The target is a cupin type-2 domain-containing protein from Teratosphaeriaceae, possibly one domain of it: MGNLMSATRRGSSASKSKGPEAVCLSQSDIKALPKEGYNDRDHGRVSWKTLFSSDRTPTSALTAGIATAPPRREGQPTSFGGHLALHRHAHAEIYFVIKGEGIVNVEMMEHRVQAGSVVFIPGNASHAVRNESLTEELVWHYCFAADSFKDIKYRFAND

The starting design was a 66-residue minibinder: MKEKLTSSEYSNLEIQYMKILYRRSGGNEEVKDKIWEAMRRRSKLLRAGKITDDEMLERMDEELFQ

Backbone model:
Amino acid sequence: MGNLMSATRRGSSASKSKGPEAVCLSQSDIKALPKEGYNDRDHGRVSWKTLFSSDRTPTSALTAGIATAPPRREGQPTSFGGHLALHRHAHAEIYFVIKGEGIVNVEMMEHRVQAGSVVFIPGNASHAVRNESLTEELVWHYCFAADSFKDIKYRFAND
Amino acid sequence: MKEKLTSSEYSNLEIQYMKILYRRSGGNEEVKDKIWEAMRRRSKLLRAGKITDDEMLERMDEELFQ
């Protein structure tokens, strides 16, 4: 039984002498966080910052961060914009779009999104994100039903 | 010779292939995982230009429905 099904019995890598704690990150705290991304463009032109993950913060149950897909360069086709390649993972996920416009594919459905859009992605549903704008970043918060980002096994189409 | 596509364009094609095969299954939820795996087995070959779009679909169809 995984953490999703039978939490706290426990004994994942997390130690439990104290419970999880409330954590509040200011805008300046978030600006100071390291930017992460893929070295291999086959997984996408996307960067992110991890906000909550039990291996990095005193939190549990939810893993969350902010992702950015940059606009495409002038003179390039729309397909060259920032993107997160087609993939799936066991944990369900929510995207909350905070800036820009883009496309989120979930399974066989294309969803056009903009600032304020919210997308629920069921566990094991294939999904991808792309930004077709020439000028604006596409920025979204993501949240997994998981203790830690390390618990989430990404399975990309091209692996 | 097939033109090289971007990673984003290949993702879109792979979604289209899965749609086609899912429809052929009659919308059968039980084959979704099999469709995903059939696509994954061939994605690198497709992206390297080692198989065509038609070969991709034909091979996935054979795996899923034979």
């Amino acid at each position: 039984m995984g953490n999703l099904m039978s939490a706290t019995r426990r004994g994942s890598s997390a130690s439990k002498s104290k419970g999880p704690e409330a954590v509040c990150l200011s805008q300046s705290d978030i600006k100071a966080l390291p930017k992460e991304g893929y070295n291999d463009r086959d997984h996408g032109r996307v960067s992110w910052k991890t906000l909550f993950s039990s291996d990095r913060t005193p939190t549990s149950a939810l893993t969350a961060g902010i992702a950015t897909a940059p606009p495409r360069r002038e003179g390039q086709p729309t397909s060259f914009g920032g993107h997160l390649a087609l993939h799936r993972h066991a944990h369900a996920e929510i995207y909350f779009v905070i800036k820009g416009e883009g496309i989120v594919n979930v399974e066989m459905m294309e969803h056009r999104v903009q600032a304020g859009s919210v997308v629920f992605i069921p566990g094991n549903a294939s999904h991808a994100v792309r930004n077709e704008s020439l000028t604006e970043e596409l920025v979204w918060h993501y949240c997994f039903a998981a203790d830690s980002f390390k618990d989430i096994k990404y399975r990309f189409a091209n692996d | 010779m097939k033109e090289k596509l971007t990673s984003s364009e290949y993702s879109n094609l792979e979604i289209q292939y899965m749609k086609i095969l899912y429809r052929r299954s009659g919308g059968n939820e039980e084959v979704k995982d099999k469709i995903w795996e059939a696509m994954r087995r061939r994605s690198k070959l497709l992206r390297a230009g080692k198989i065509t779009d038609d070969e991709m679909l034909e091979r996935m169809d054979e795996e899923l429905f034979q």

The site consisted mostly of loops. The binder's first helix ran past target Asp42, His83, Leu86 and Met108, while its second faced target Glu107, Arg88 and the tail from Phe156 to Asp159. All structures and binding changes here are computational predictions rather than observations. Each trial was compared with the template, meaning the best design so far, and residues belong to the binder unless marked as the target's.

## Trial 1

With S7G, E14D and K44L, the design was predicted to bind worse. No reliable placement emerged. In the template, Ser7 on the first helix hydrogen-bonded to target His83 and the Asp42 backbone, and glycine lacks its hydroxyl. Glu14 had only grazed the target, while Lys44 rested against target Asp159.

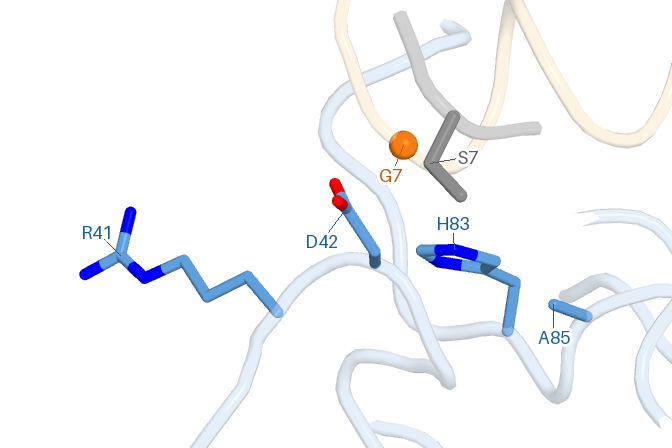
S7G near target Asp42 and His83, with the old side chain gray, the new one orange and target residues blue. The close-ups each come from a single predicted structure, whose polar contacts are dashed; the text goes by what most predictions agree on, which may be fewer bonds.

## Trial 2

S8E, Y10I and M18Q made the modelled interaction stronger. Ser8 had simply leaned on target His83, whereas the longer, acidic Glu8 formed a salt bridge with target Arg72 and hydrogen bonds with target Gly81 and His83. Met18 had hardly engaged the target, but Gln18 lay against target Met108 and hydrogen-bonded to target Ser126. Position 10 made no lasting contact either way. The new polar links plausibly explained the gain, and this design became the template.

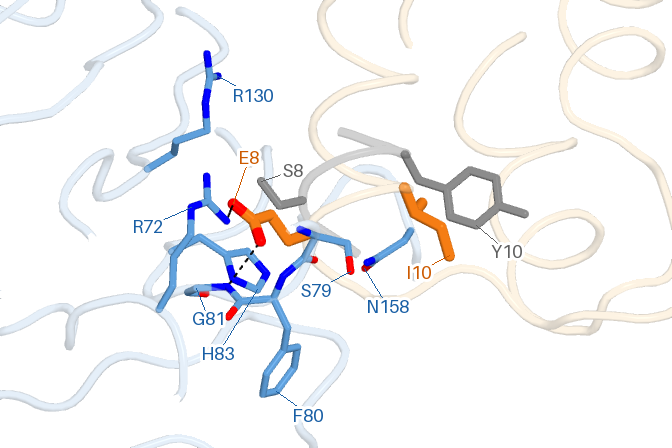
S8E and Y10I, with target Arg72, Gly81 and His83.

## Trial 3

S11I, I15M and R40H weakened the modelled interaction greatly. The complex was too uncertain to read. Ser11 had sat against target Ala85 and hydrogen-bonded to the target's Leu86 backbone, which isoleucine's side chain cannot do. Ile15's contacts with target Leu86 and Asn105, and Arg40's bond to the target's tail, were also at stake.

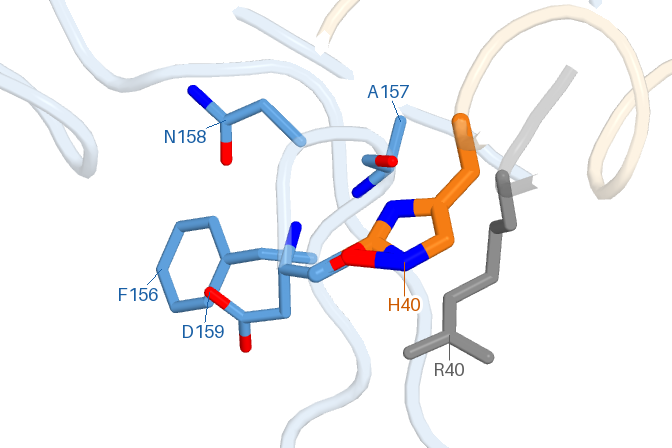
R40H beside target Phe156, Ala157 and Asp159.

## Trial 4

The pair S11Y and R47K was predicted to bind far worse. Again there was no dependable pose. Tyrosine may be too bulky for Ser11's place against the target backbone, as isoleucine may have been. However, lysine also replaced Arg47, which had formed a salt bridge with target Asp42.

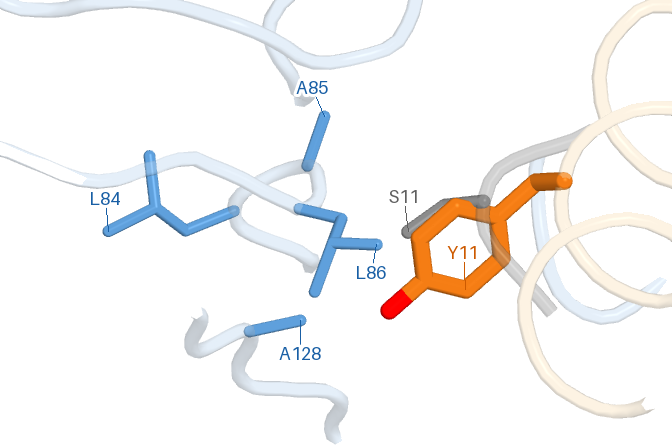
S11Y beside target Ala85 and Leu86.

## Trial 5

After E8D and E9R, the modelled interaction was much weaker. Asp8 kept the negative charge but lost the links to target Arg72 and Gly81, suggesting that reach matters. Arg9 gave up Glu9's contact with target Ser79, and Thr6, Ser7 and Ser11 each lost a hydrogen bond to the target backbone.

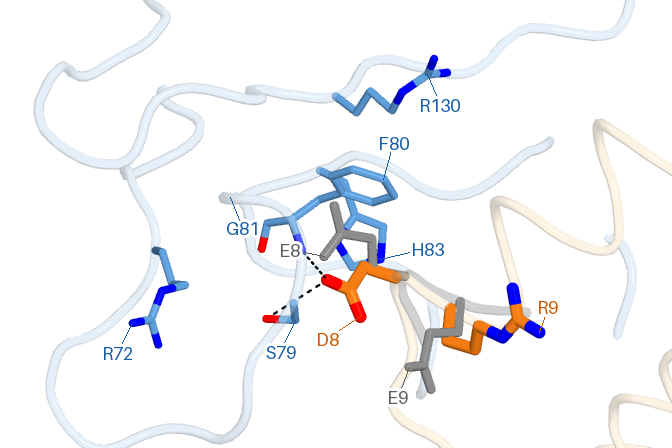
E8D and E9R near target Arg72, Ser79 and His83.

## Trial 6

Combining E8A with R40M gave far worse predicted binding. Ala8 still bonded to target His83 through its own backbone, but had no carboxylate for target Arg72. Met40 merely brushed the tail, where Arg40 had hydrogen-bonded to the target's Asp159 backbone. A new bond from Ser43 to target Asn158 evidently did not compensate.

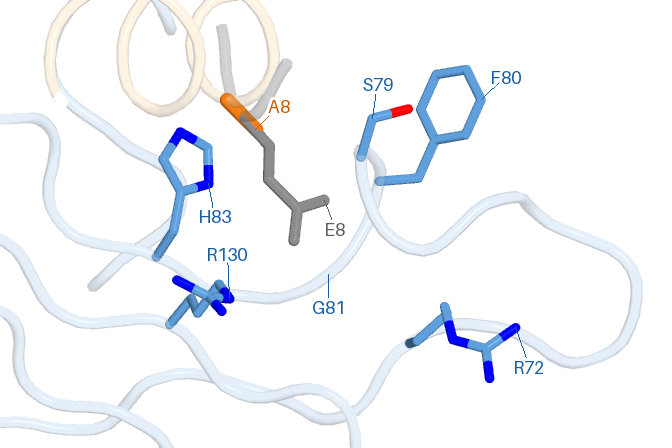
E8A near target Arg72 and His83.

## Trial 7

The design carrying E8Q, E9K and E37P was predicted to bind worse. Gln8, as long as glutamate but neutral, kept the hydrogen bonds to target Gly81 and His83 without the Arg72 salt bridge. Lys9 lost touch with target Ser79. Pro37 made no steady contact, but proline can distort a helix, and nearby Asp33 lost its salt bridge to target Arg88.

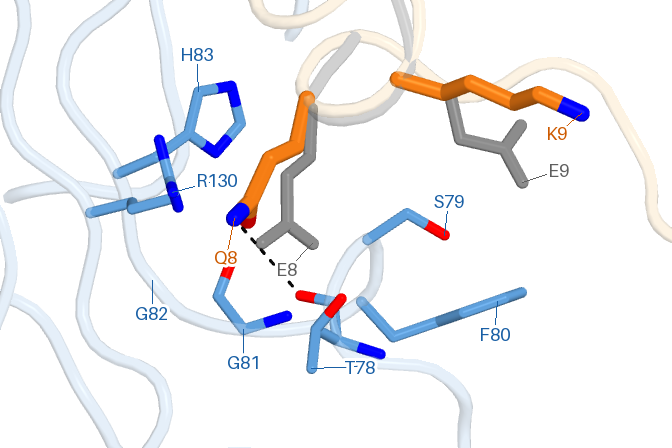
E8Q and E9K near target Ser79, Gly81 and His83.

## Trial 8

With E14D and I15V, the modelled interaction became much stronger. Both shortened side chains in the middle of the first helix. Asp14 kept Glu14's contact with target Ala157 and added target Leu86, while Val15 touched target Leu86 and Asn105 just as Ile15 had. Lys32 gained contact with target Met108, and Ser43 replaced Arg40 in bonding to the target's Asp159 backbone, while Thr6 and Glu9 let go of target Ser79.

The helix may have seated better, though these modest changes do not fully explain so large a gain. E14D had also appeared in trial 1, in different company, so its own contribution stayed unknown. This design became the template.

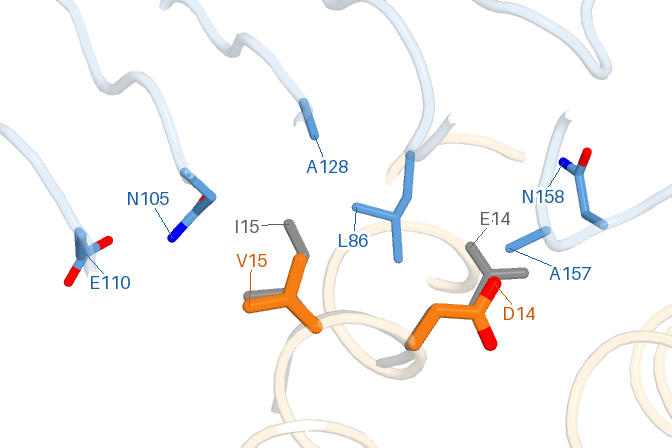
I15V and E14D near target Leu86, Asn105 and Ala157.

## Trial 9

E8F, E9H and R40E led to far worse predicted binding. Phe8 spread across target Thr78, Gly81, His83 and Arg130, and His9 settled on target Thr78, but the salt bridge to target Arg72 disappeared. Glu40 paired with target Arg155 in place of Arg40's contacts with target Phe156 and Ala157. The new contacts were apparently a poor trade.

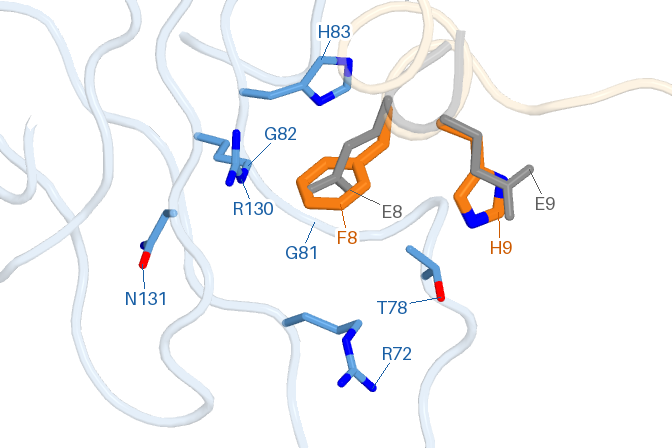
E8F and E9H near target Arg72, Thr78 and His83.

## Trial 10

The modelled interaction weakened sharply with S7P and R47K. No trustworthy pose remained. Proline has neither a hydroxyl nor a backbone NH, so it probably could not reproduce Ser7's bonds to target Arg41, Asp42 and His83. Arg47, now bonded to the target's Asn158 backbone in the template, may also have mattered.

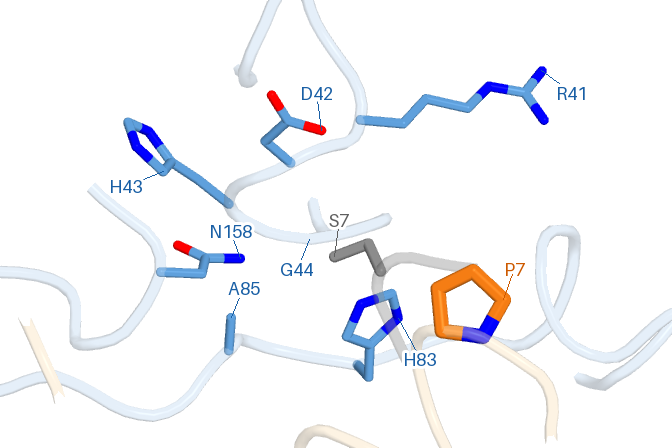
S7P laid onto the template's pose, near target Arg41, Asp42 and His83.

## Trial 11

K32H, M39L and R40F, all on the second helix, were predicted to make binding far worse. The binder could not be placed reliably. Mostly neutral histidine is a poor stand-in for Lys32's salt bridge to target Glu107, and phenylalanine's ring cannot donate a hydrogen bond to the target's Phe156 backbone. Met39 had made only glancing contact.

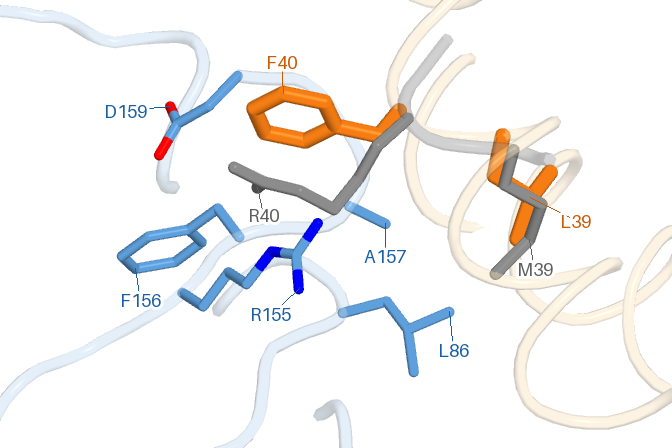
R40F and M39L near target Leu86, Phe156 and Ala157.

## Trial 12

Introducing K32W and D33T left the modelled interaction much weaker. The pose was unresolved, but the template offered a likely reason. Lys32 and Asp33 had paired with the oppositely charged target Glu107 and Arg88, and both replacements were neutral.

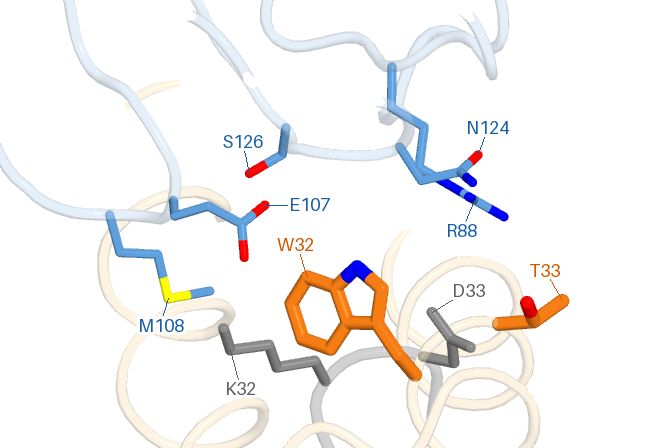
K32W and D33T near target Arg88, Glu107 and Met108.

## Trial 13

The K32A and R47Y variant was predicted to bind far worse. Ala32 lost Lys32's hold on target Glu107 and Met108, and Asp33's salt bridge to target Arg88 went too. Tyr47 packed against and hydrogen-bonded to target Asp42 and Asn158, although Ser43 lost its bond to target Asp159. The missing charge pairs may have outweighed what tyrosine added.

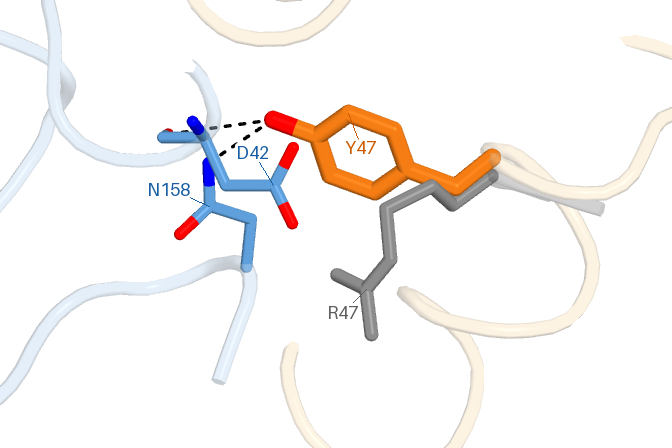
R47Y with target Asp42 and Asn158.

## Trial 14

E9Y, Q18N and R40K produced a much weaker modelled interaction. There was no credible pose to inspect. Glu9 had scarcely met the target, but asparagine may be too short for Gln18's bond to target Ser126. Lysine kept Arg40's charge without its broad hydrogen-bonding guanidinium group.

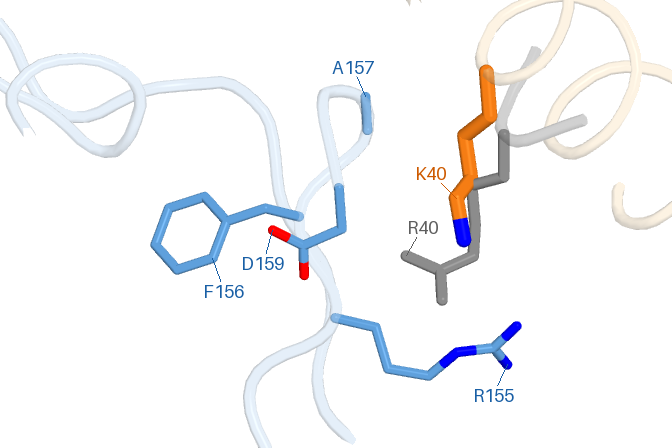
R40K near target Phe156 and Ala157.

## Trial 15

With E9Q and Y22F, predicted binding was far worse. Gln9 lost only a faint contact with target Thr78. Phe22 kept Tyr22's contact with target Met108 and added target Glu107, and Gln18 gained contacts too. Meanwhile Lys32, Trp36 and Ser43 lost packing against target Met108, Phe156 and Asn158, respectively. These mixed changes did not clearly explain the size of the drop.

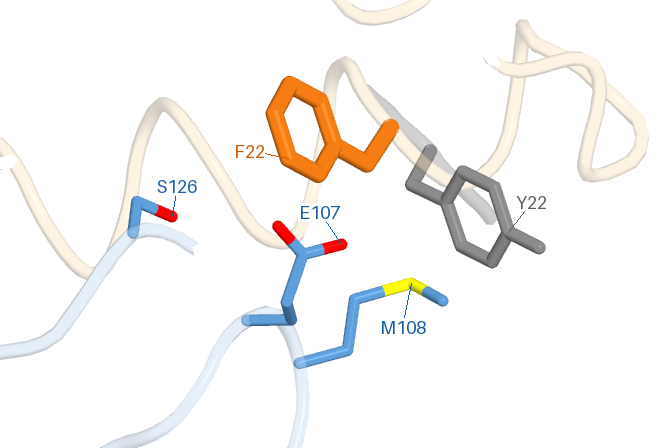
Y22F near target Glu107 and Met108.

## Trial 16

Y22M and S43F made the modelled interaction much weaker. Met22 extended beyond target Met108 to Met109 and Glu110, while Phe43 still touched target Asn158 but lost Ser43's bond to the target's Asp159 backbone. The binder shifted, perhaps to accommodate the ring, breaking Ser7's bonds to target Asp42 and His83 and Glu8's salt bridge to target Arg72.

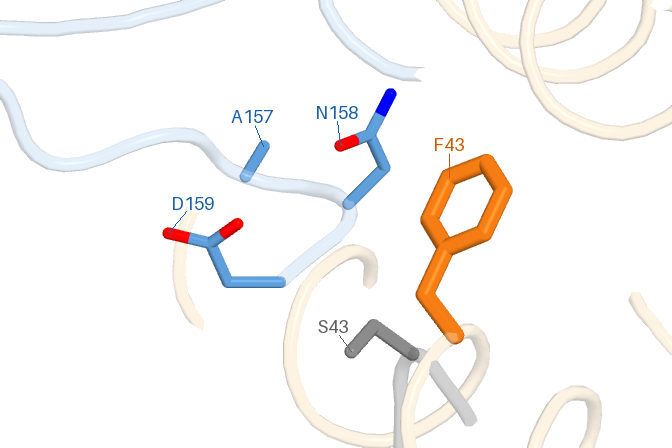
S43F beside target Asn158 and Asp159.

## Trial 17

Together, S7P, Q18L and M39Q were predicted to bind far worse. Their placement was uncertain. Proline again removed Ser7's hydrogen-bonding groups, and leucine might cover target Met108 but has no amide for target Ser126. Any effect from the peripheral position 39 could not be separated out.

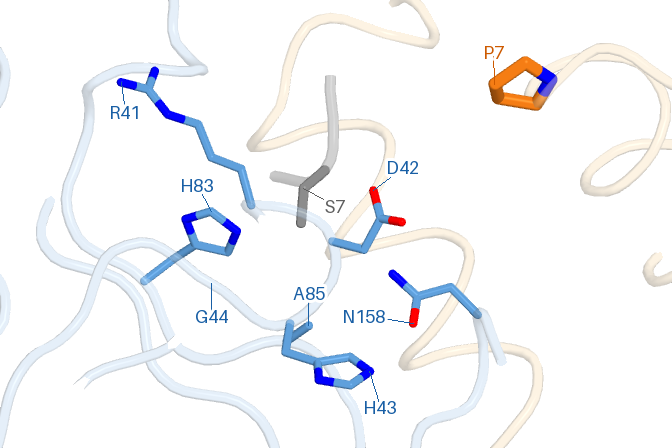
S7P overlaid on the template's pose, beside target Asp42 and His83.

## Trial 18

K19V, W36Y and R40L sharply weakened the modelled interaction. No convincing complex formed. Trp36 had bridged target Leu86, His87, Arg88 and Ser126 on one side and Arg155 to Ala157 on the other, a space tyrosine may not fill. Lys19's contact with target Met108 and Arg40's hydrogen bond were at risk as well.

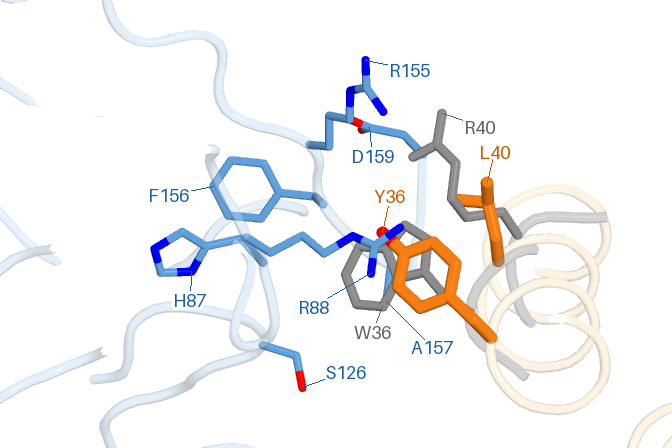
W36Y and R40L laid onto the template's pose, near target His87, Arg88 and Phe156.

## Trial 19

The design with Q18N, K19R and Y22R was predicted to bind far worse. It had no reliable pose. All three original residues had lain against target Met108, and a shortened amide beside two arginines may have suited that greasy side chain poorly.

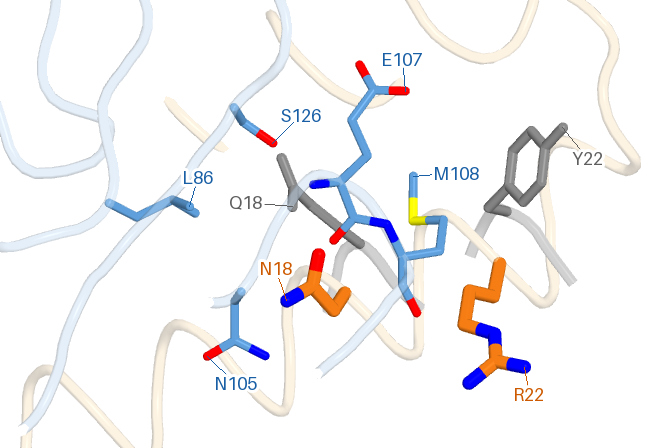
Q18N and Y22R laid onto the template's pose, near target Met108 and Ser126.

## The final design

The best design came from trial 8. It carried S8E, Y10I, E14D, I15V and M18Q, and was predicted to bind far better than the start, with a confidently modelled interface: MKEKLTSEEISNLDVQYQKILYRRSGGNEEVKDKIWEAMRRRSKLLRAGKITDDEMLERMDEELFQ

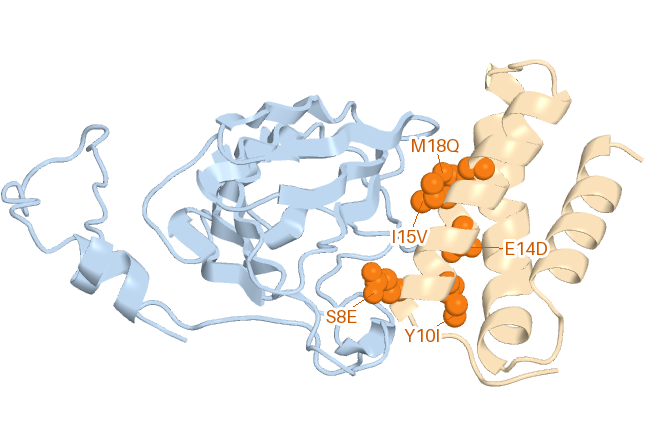
The final complex, with the target pale blue, the binder pale orange and side chains that differ from the start as orange spheres.

Since substitutions always came in groups, preferences at single positions are inferences. On the first helix, the predictions favor small hydroxyl side chains at 7 and 11, bonding to the target backbone, and glutamate at 8, with both the length and the charge for target Arg72. They favor compact Asp14 and Val15 against target Leu86, Gln18 reaching target Ser126, and Lys19 and Tyr22 covering target Met108.

On the second helix, they favor Lys32 and Asp33 opposite target Glu107 and Arg88, and the broad ring of Trp36 between the target's Leu86 stretch and its tail. Arg40, Ser43 and Arg47 supply hydrogen bonds to that tail's backbone.

The predictions argue against glycine or proline at 7, bulk at 11 or 43, replacing Arg40, and removing the charges at 8, 32 or 33. Extra packing elsewhere did not rescue designs that had lost those polar links.